Q: What is the starting design, and how does it sit on its target?

A: It is a 65-residue helical minibinder for the COX assembly mitochondrial protein of Rhodosorus marinus, and the prediction finds no reliable placement for it. All structures and outcomes here come from computational modelling, without confirmation by experiment.

Q: Take these as the sequences.

Target: MSTSEDLKERLPVPKANILIAAAWEIGQKCAEENIKFAKCKAEETHIDHCTREAKQVQNCVHRTLVQCNEQCPAEFEEFRHCLQTRPLVLLKLEDCKEHKFKFRNCMARSDKELEAAAEFRNKVWKVEKEQ

Starting binder: SLEEIDKLAKKVAELAENGDFKEASKVLAELIKIVEESPTDDEEEKLLQKGIPAITIYILTRMSQ

Computed backbone of the complex, before any changes:
Amino acid sequence: MSTSEDLKERLPVPKANILIAAAWEIGQKCAEENIKFAKCKAEETHIDHCTREAKQVQNCVHRTLVQCNEQCPAEFEEFRHCLQTRPLVLLKLEDCKEHKFKFRNCMARSDKELEAAAEFRNKVWKVEKEQ
Amino acid sequence: SLEEIDKLAKKVAELAENGDFKEASKVLAELIKIVEESPTDDEEEKLLQKGIPAITIYILTRMSQ
């Protein structure tokens, strides 16, 4: 079976369990894009009018999924596989609670490290220029 | 209220998989409204409530392409 990278032009939508495993990260990282889409839909009733905002959400979700696979691949895979083998009530899956914790803690730790590195670069360079 | 959000998100995905994108968009609009009207104090639920609409939008956008 070809990987999604081998078929980039016409990739199928990831299964819902994969997306649900990333739901907390997507909620954290794509909140602004989702809010912009929601505001657009509240003001525009026509289905075709919010395509730019929808694409921004799509790009953010895709980027977030890539981050999940790059930053915490083992934890992400274990969590999404746990969700795949069980009927879903998203917030009450006691059997997948430990997997969720491990994945979320891994992402939170990795995100904080990446954010700190980026903030340090920007802050140090900005302060040095102002002095 | 998380059960309502979960049910609506699954309905959007099913409608999109069946190619009924107009009905899927209508259900998505309802989902976004319910998420905005369902406040919670739990930080974990807040993140999930924000993520489910984005996932649903992603599915709908990819499948309507």

Substitutions always refer to the binder, and each variant is compared with the parent, the best design so far. What does G51V+I52W do in the third helix?

A: Neither Gly51 nor Ile52 has dependable contacts to begin with. The pair is computed to be unfavorable. The variant also lacks a settled position, so contacts cannot explain the difference.

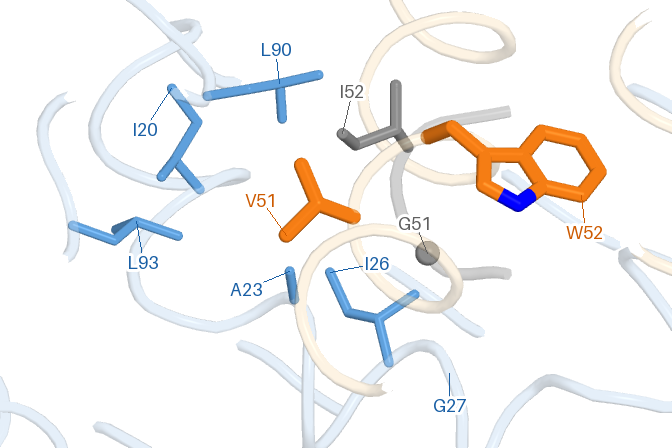
G51V+I52W near target Ile20, Ala23 and Ile26, with old side chains gray, new ones orange and target residues blue. Throughout, dashed lines are the polar contacts of just the one model drawn; the text counts only contacts that most of the models share.

Q: What about S25N+T61Y, in the second and third helices?

A: Ser25 and Thr61 likewise have no established partners. The modelled interface improves greatly, making this the parent. Binder Tyr61 lies against target Phe37, Ile47, Thr51 and Ala54, hydrogen bonding to target Lys41 and the Ile47 backbone. Binder Asn25 hydrogen bonds to that lysine and the target's Thr45 backbone, and touches its Ile47. Together they probably anchor the binder on a patch offering both nonpolar surface and polar partners.

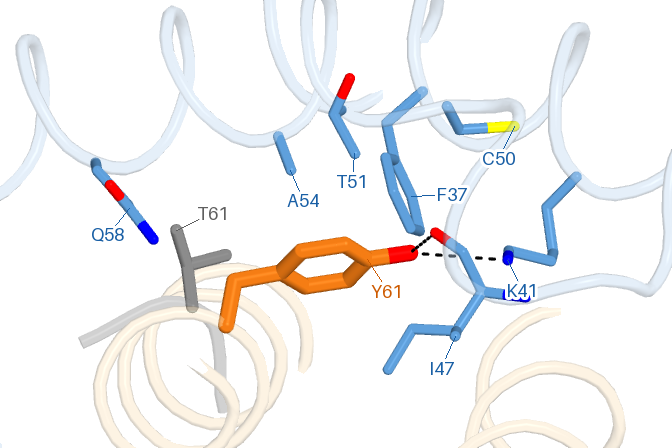
T61Y with target Phe37, Lys41, Ile47 and Ala54.

Q: And D6M+E44D?

A: In the first helix, binder Asp6 touches target Leu90. In the third, Glu44 rests on target Trp24, hydrogen bonds to it through the backbone, and forms salt bridges with target Lys100 and Arg104. The change is computed to be favorable and is kept. Asp44 retains the polar links without the packing, while Met6 grazes target Ile20 and Leu90. Removing a charge beside nonpolar residues may help, though neither substitution is tested alone.

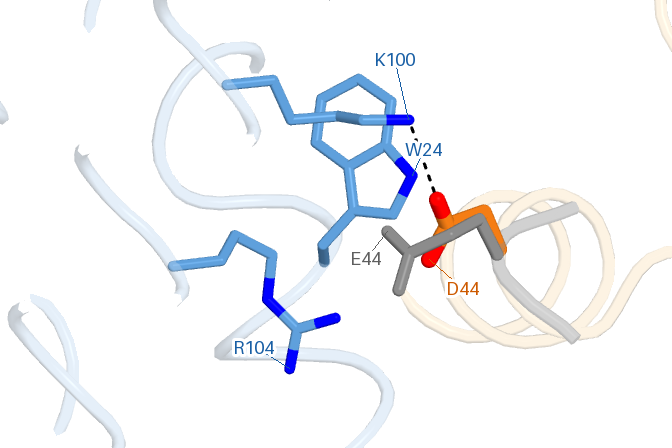
E44D with target Trp24, Lys100 and Arg104.

Q: How does L28F+L48E+I57M fare?

A: Binder Leu28, in the second helix, meets target Phe37; Leu48 covers target Trp24; and Ile57 contacts target Phe37, Ala54 and Val57. The modelled interface deteriorates sharply. No dependable arrangement survives, perhaps because a charge arrives at the tryptophan while both partners of the phenylalanine change shape.

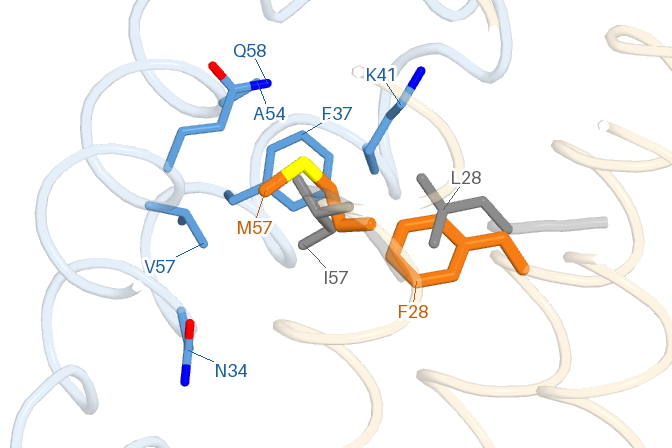
I57M and L28F with target Phe37, Ala54 and Val57.

Q: What happens with G51I+P53R+Y58R, all in the third helix?

A: Binder Gly51 brushes target Ala23, Ile26 and Gly27, and Pro53 brushes target Asn34. Tyr58 contacts target Pro14, Leu19, Gln58, Val61 and His62, hydrogen bonding to the histidine. The set is computed to be strongly unfavorable. The placement becomes uncertain: isoleucine may crowd a close approach between helices, and arginine may be a poor replacement for the ring.

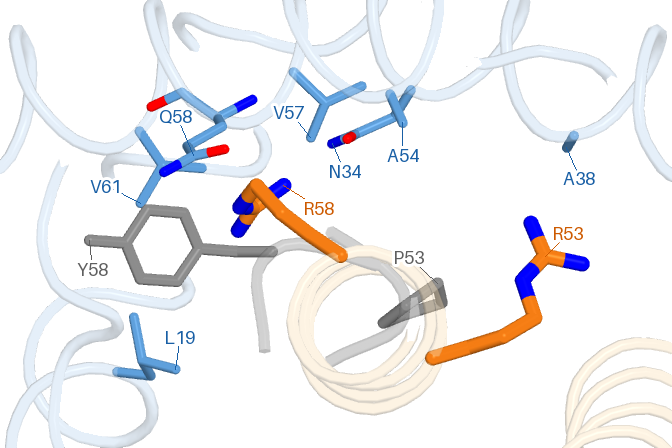
Y58R and P53R with target Leu19, Asn34, Gln58 and Val61.

Q: And L48Q+T56S?

A: Binder Leu48 sits on target Trp24, while Thr56 has no consistent partner. Here the modelled interface deteriorates. Gln48 hydrogen bonds to target Arg104 but leaves the tryptophan, and binder Leu2 and Glu3 lose target Leu90. The new bond apparently cannot repay the lost nonpolar contact.

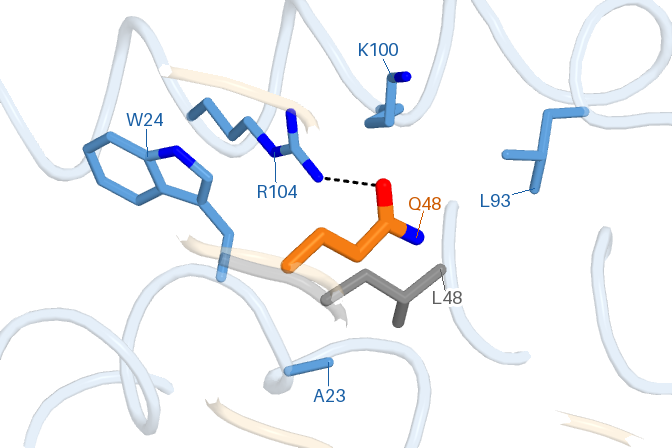
L48Q with target Trp24, Lys100 and Arg104.

Q: What does K50Y+A54L do?

A: Binder Lys50 lies against target Gly27 and makes a backbone hydrogen bond with target Asn34. Binder Ala54 lightly touches target Ile26, Asn34, Val57 and Val61. A large deterioration of the modelled interface follows. The binder has no clear position, possibly because leucine overfills a space bordered on several sides.

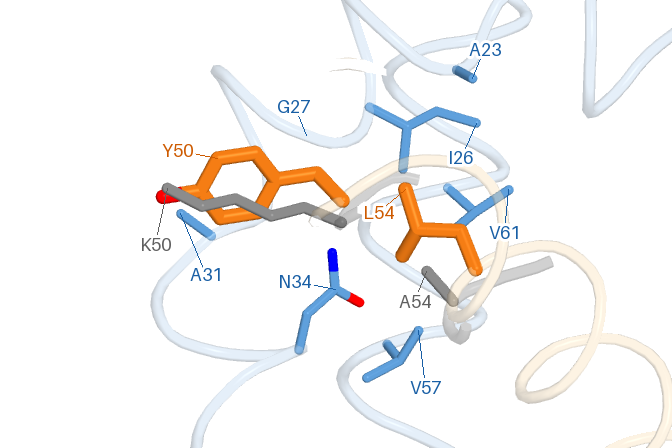
A54L and K50Y with target Ile26, Gly27, Asn34 and Val57.

Q: How about E3F+I55F+R62T?

A: Binder Glu3 touches target Leu90; Ile55 contacts target Leu19, Ile20, Ala23 and Ile26; and Arg62 meets target Val13 and Gln58. This combination is computed to be favorable and becomes the parent. Phe3 skims target Val89, Phe55 keeps those partners except Ile26, and Thr62 stays on the valine while hydrogen bonding to the glutamine. That bond and a less charged surface may both contribute.

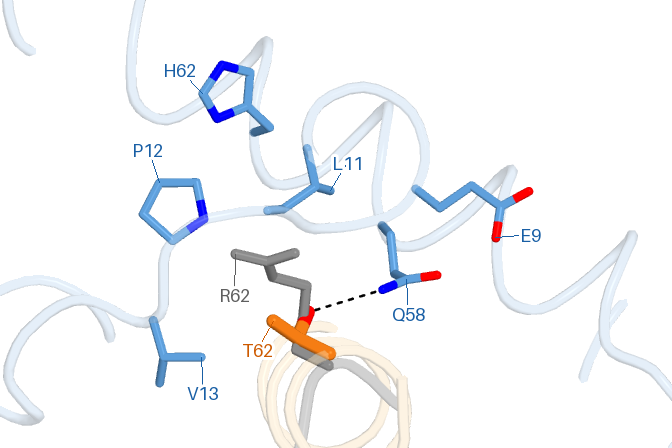
R62T with target Val13, Gln58 and His62.

Q: What follows from G51W+F55W+M63F?

A: Binder Gly51 sits close to target Ala23, Ile26 and Gly27, Phe55 covers target Leu19, Ile20 and Ala23, and Met63 touches target Val13. The modelled interface deteriorates greatly. No reliable complex emerges. All three side chains grow, and tryptophan in place of glycine seems especially likely to push the helices apart.

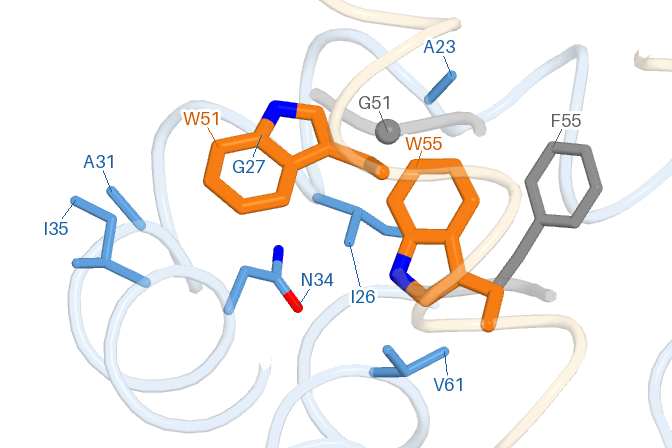
F55W and G51W with target Ala23, Ile26 and Gly27.

Q: And N25Y+Y58N+M63W?

A: Binder Asn25 bonds to target Lys41 and Thr45 and touches target Ile47. Tyr58 lies on target Pro14, Gln58 and Val61, and Met63 on target Val13. These substitutions are computed to be very unfavorable. The docking is unresolved, plausibly because the asparagine's hydrogen bonds and the tyrosine's broad packing are removed together.

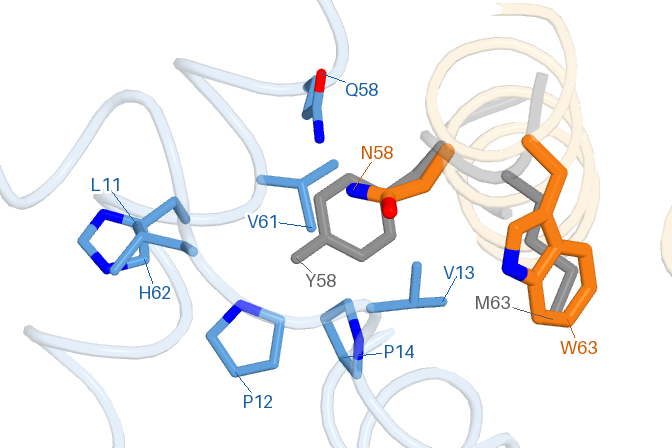
Y58N and M63W with target Val13, Pro14, Gln58 and Val61.

Q: What about I5V+L47I+T62R?

A: Binder Ile5 has no regular target contact, Leu47 rests on target Trp24 and Gln28, and Thr62 engages target Val13 and Gln58. The modelled interface deteriorates severely. The binder cannot be placed with confidence, and the contacts offer little explanation, since earlier parents accommodate Arg62. Isoleucine's branching near the backbone may fit poorly at position 47.

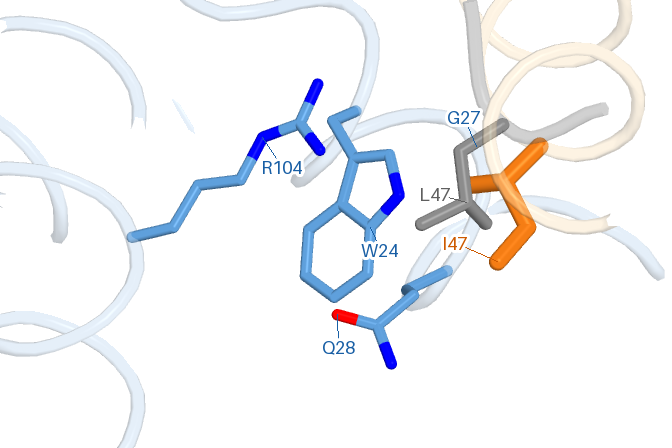
L47I with target Trp24, Gly27 and Gln28.

Q: How does D42A+L47V+Y61S compare?

A: Binder Asp42, in a loop, has no steady partner, and Leu47 contacts target Trp24 and Gln28. Tyr61 packs against target Phe37, Ile47, Ala54 and Gln58, bonding to target Lys41 and the Ile47 backbone. The variant is computed to be highly unfavorable. It has no defined placement, probably in part because serine can neither fill the ring's space nor reach its partners.

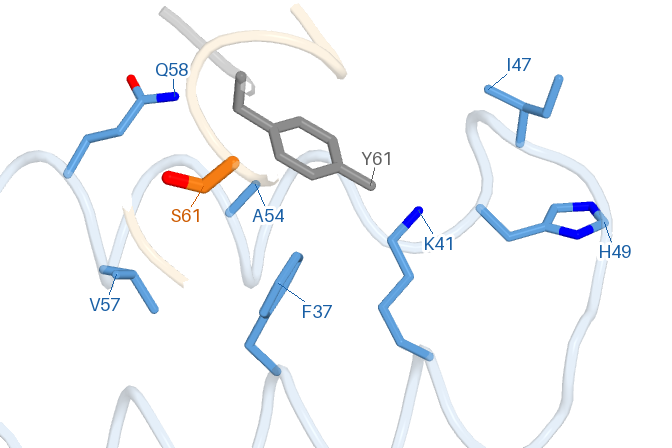
Y61S with target Phe37, Lys41, Ile47 and Ala54.

Q: What does K22H+A54S+Y58F do?

A: Binder Lys22, in the second helix, makes no lasting contact. Ala54 grazes target Ile26, Asn34, Val57 and Val61, while Tyr58 covers target Pro14, Gln58 and Val61. The modelled interface improves, and all three are carried forward. His22 brushes target His46 and Ile47, Ser54 hydrogen bonds to target Asn34, and Phe58 preserves the ring's contacts. Serine may help by adding a bond with little bulk, although binder Lys50 loses its own bond to that asparagine.

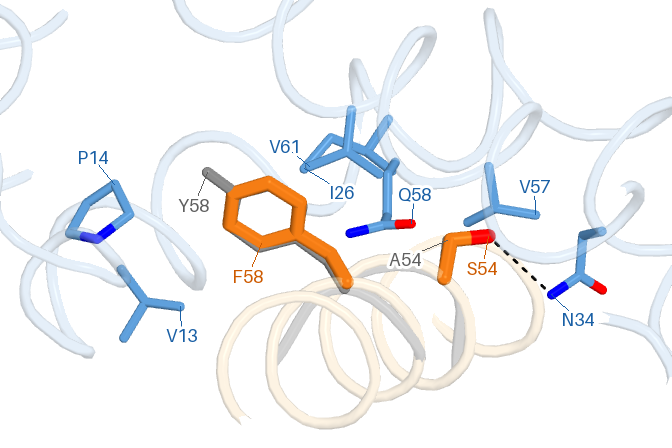
Y58F and A54S with target Pro14, Asn34, Gln58 and Val61.

Q: And K7R+I57Y+L60M?

A: Binder Lys7 just reaches target Val89; Ile57 meets target Phe37, Ala54 and Val57; and Leu60 touches target Ile47. The result is computed to be strongly unfavorable. The complex loses its definition. As with the earlier methionine, tyrosine may not match a space suited to compact isoleucine, but neither comes alone.

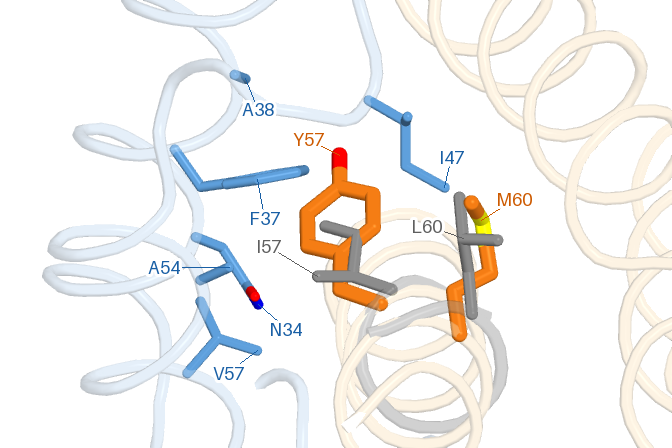
I57Y and L60M with target Phe37, Ile47, Ala54 and Val57.

Q: What happens with F21A+Y61Q?

A: Binder Phe21 skims target Ile47, and Tyr61 occupies the site around target Phe37, Lys41 and Ile47. The modelled interface deteriorates a great deal. Ala21 keeps the light contact, but Gln61 instead touches target Val13 and bonds to the target's Leu11 backbone. Leaving the tyrosine's site empty is the likely cost.

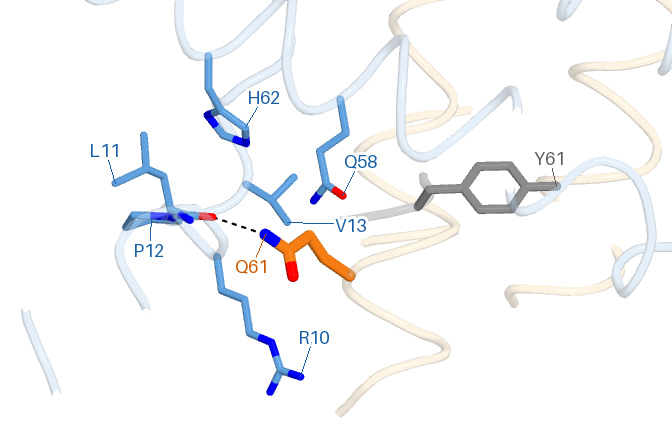
Y61Q, with the old binder laid onto the new pose, beside target Leu11 and Val13.

Q: How about H22Y+S54Y+I57Y?

A: Binder His22 lightly meets target His46 and Ile47, Ser54 bonds to target Asn34, and Ile57 contacts target Phe37, Ala54 and Val57. The three tyrosines are computed to be very unfavorable. No trustworthy placement remains, which suggests that rings at 54 and 57 crowd the third helix's binding face.

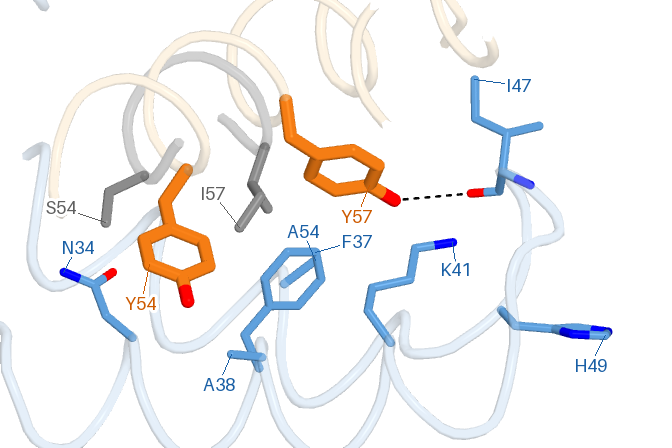
I57Y and S54Y with target Asn34, Phe37 and Ala54.

Q: And L2P+S54V?

A: Binder Leu2 lies along the target loop at Leu91, Lys92 and Leu93, and Ser54 bonds to target Asn34. Deterioration of the modelled interface is large. Pro2 has no steady contact, and Val54 touches target Ile26 and Asn34 without the hydrogen bond. Either loss could matter, and proline may also disturb the start of the helix.

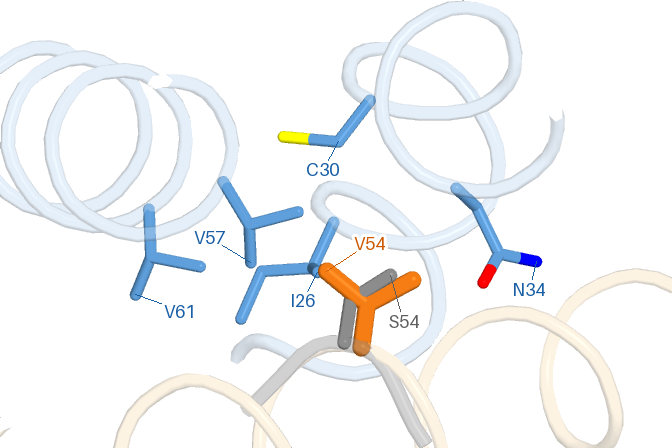
S54V with target Ile26, Asn34 and Val57.

Q: What does E45A+L47E+F55T do?

A: Binder Glu45 touches target Leu93, Leu47 contacts target Trp24 and Gln28, and Phe55 covers target Leu19, Ile20 and Ala23. The set is computed to be unfavorable. Ala45 loses its partner, Glu47 trades packing for a salt bridge with target Arg104, and Thr55 touches target Leu19 and Ile26. Again, a polar link to the arginine seems not to offset reduced packing.

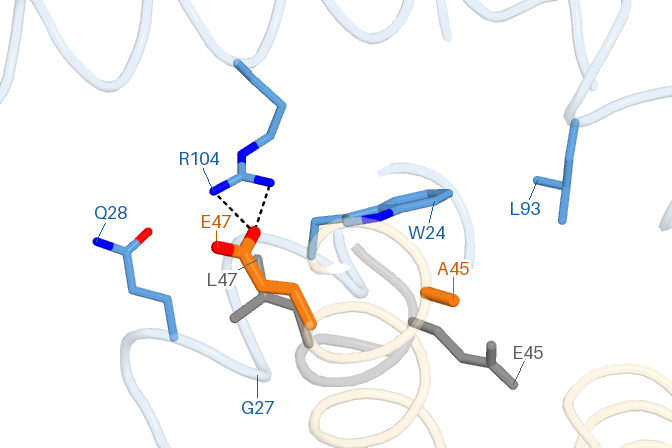
L47E and E45A with target Trp24, Leu93 and Arg104.

Q: What about S54Y+F55L+I59L?

A: Binder Ser54 bonds to target Asn34, Phe55 rests on target Leu19, Ile20 and Ala23, and Ile59 meets target Val13 and Leu19. The modelled interface deteriorates steeply. The binder's position is undetermined. Crowding by Tyr54 would fit the other large residues tried there, though the leucines may contribute.

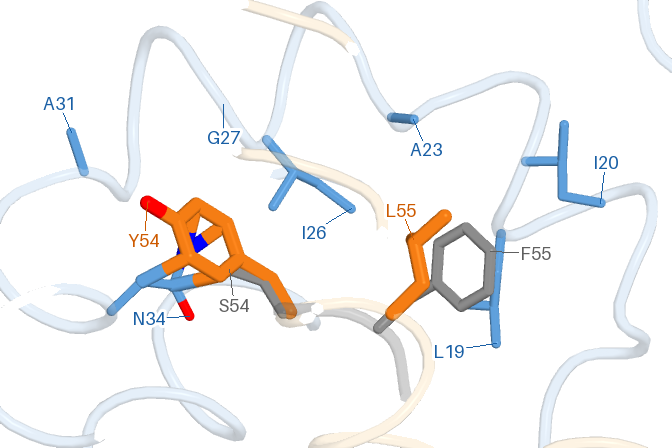
S54Y and F55L with target Leu19, Ile20, Ala23 and Asn34.

Q: Which design is best overall?

A: The one carrying E3F+D6M+K22H+S25N+E44D+A54S+I55F+Y58F+T61Y+R62T. Its modelled interface is confidently predicted and greatly improved over the start.

Its sequence is: SLFEIMKLAKKVAELAENGDFHEANKVLAELIKIVEESPTDDEDEKLLQKGIPSFTIFILYTMSQ

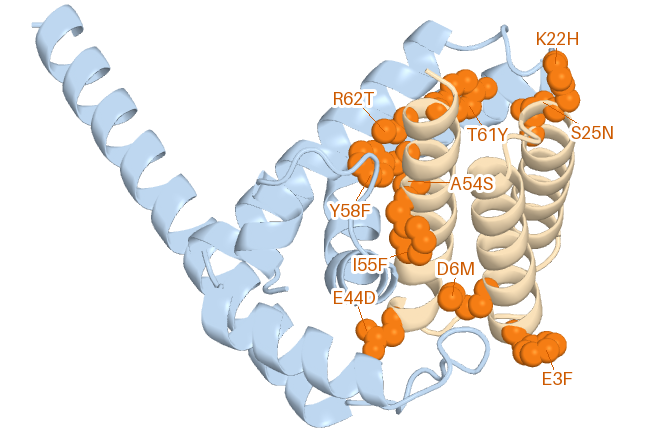
The whole final complex, with the target pale blue, the binder pale orange and side chains that differ from the start as orange spheres.

Q: What does this target want from a binder?

A: The predictions favor a largely nonpolar third helix with a few well-placed polar groups. Binder Tyr61 and Asn25 serve the patch around target Lys41 and Ile47, while Leu28, Ile32 and Ile57 surround target Phe37. Leucines at binder 47 and 48 cover target Trp24, with an acidic residue at 44 reaching target Lys100.

Binder Phe55, Phe58, Ile59 and Met63 cover the surface spanning target Val13, Pro14, Leu19 and Ile20. Small hydroxyl side chains at binder 54 and 62 meet target Asn34 and Gln58. Nonpolar residues at binder 2, 3 and 6 line the target loop from Leu88 to Leu93.

Because substitutions come in groups, individual preferences remain inferences. The predictions favor keeping glycine at binder 51, nothing larger than serine at 54, isoleucine at 57 and rings at 58 and 61, and they weigh against trading the leucine packing at 47 or 48 for polar contacts with target Arg104.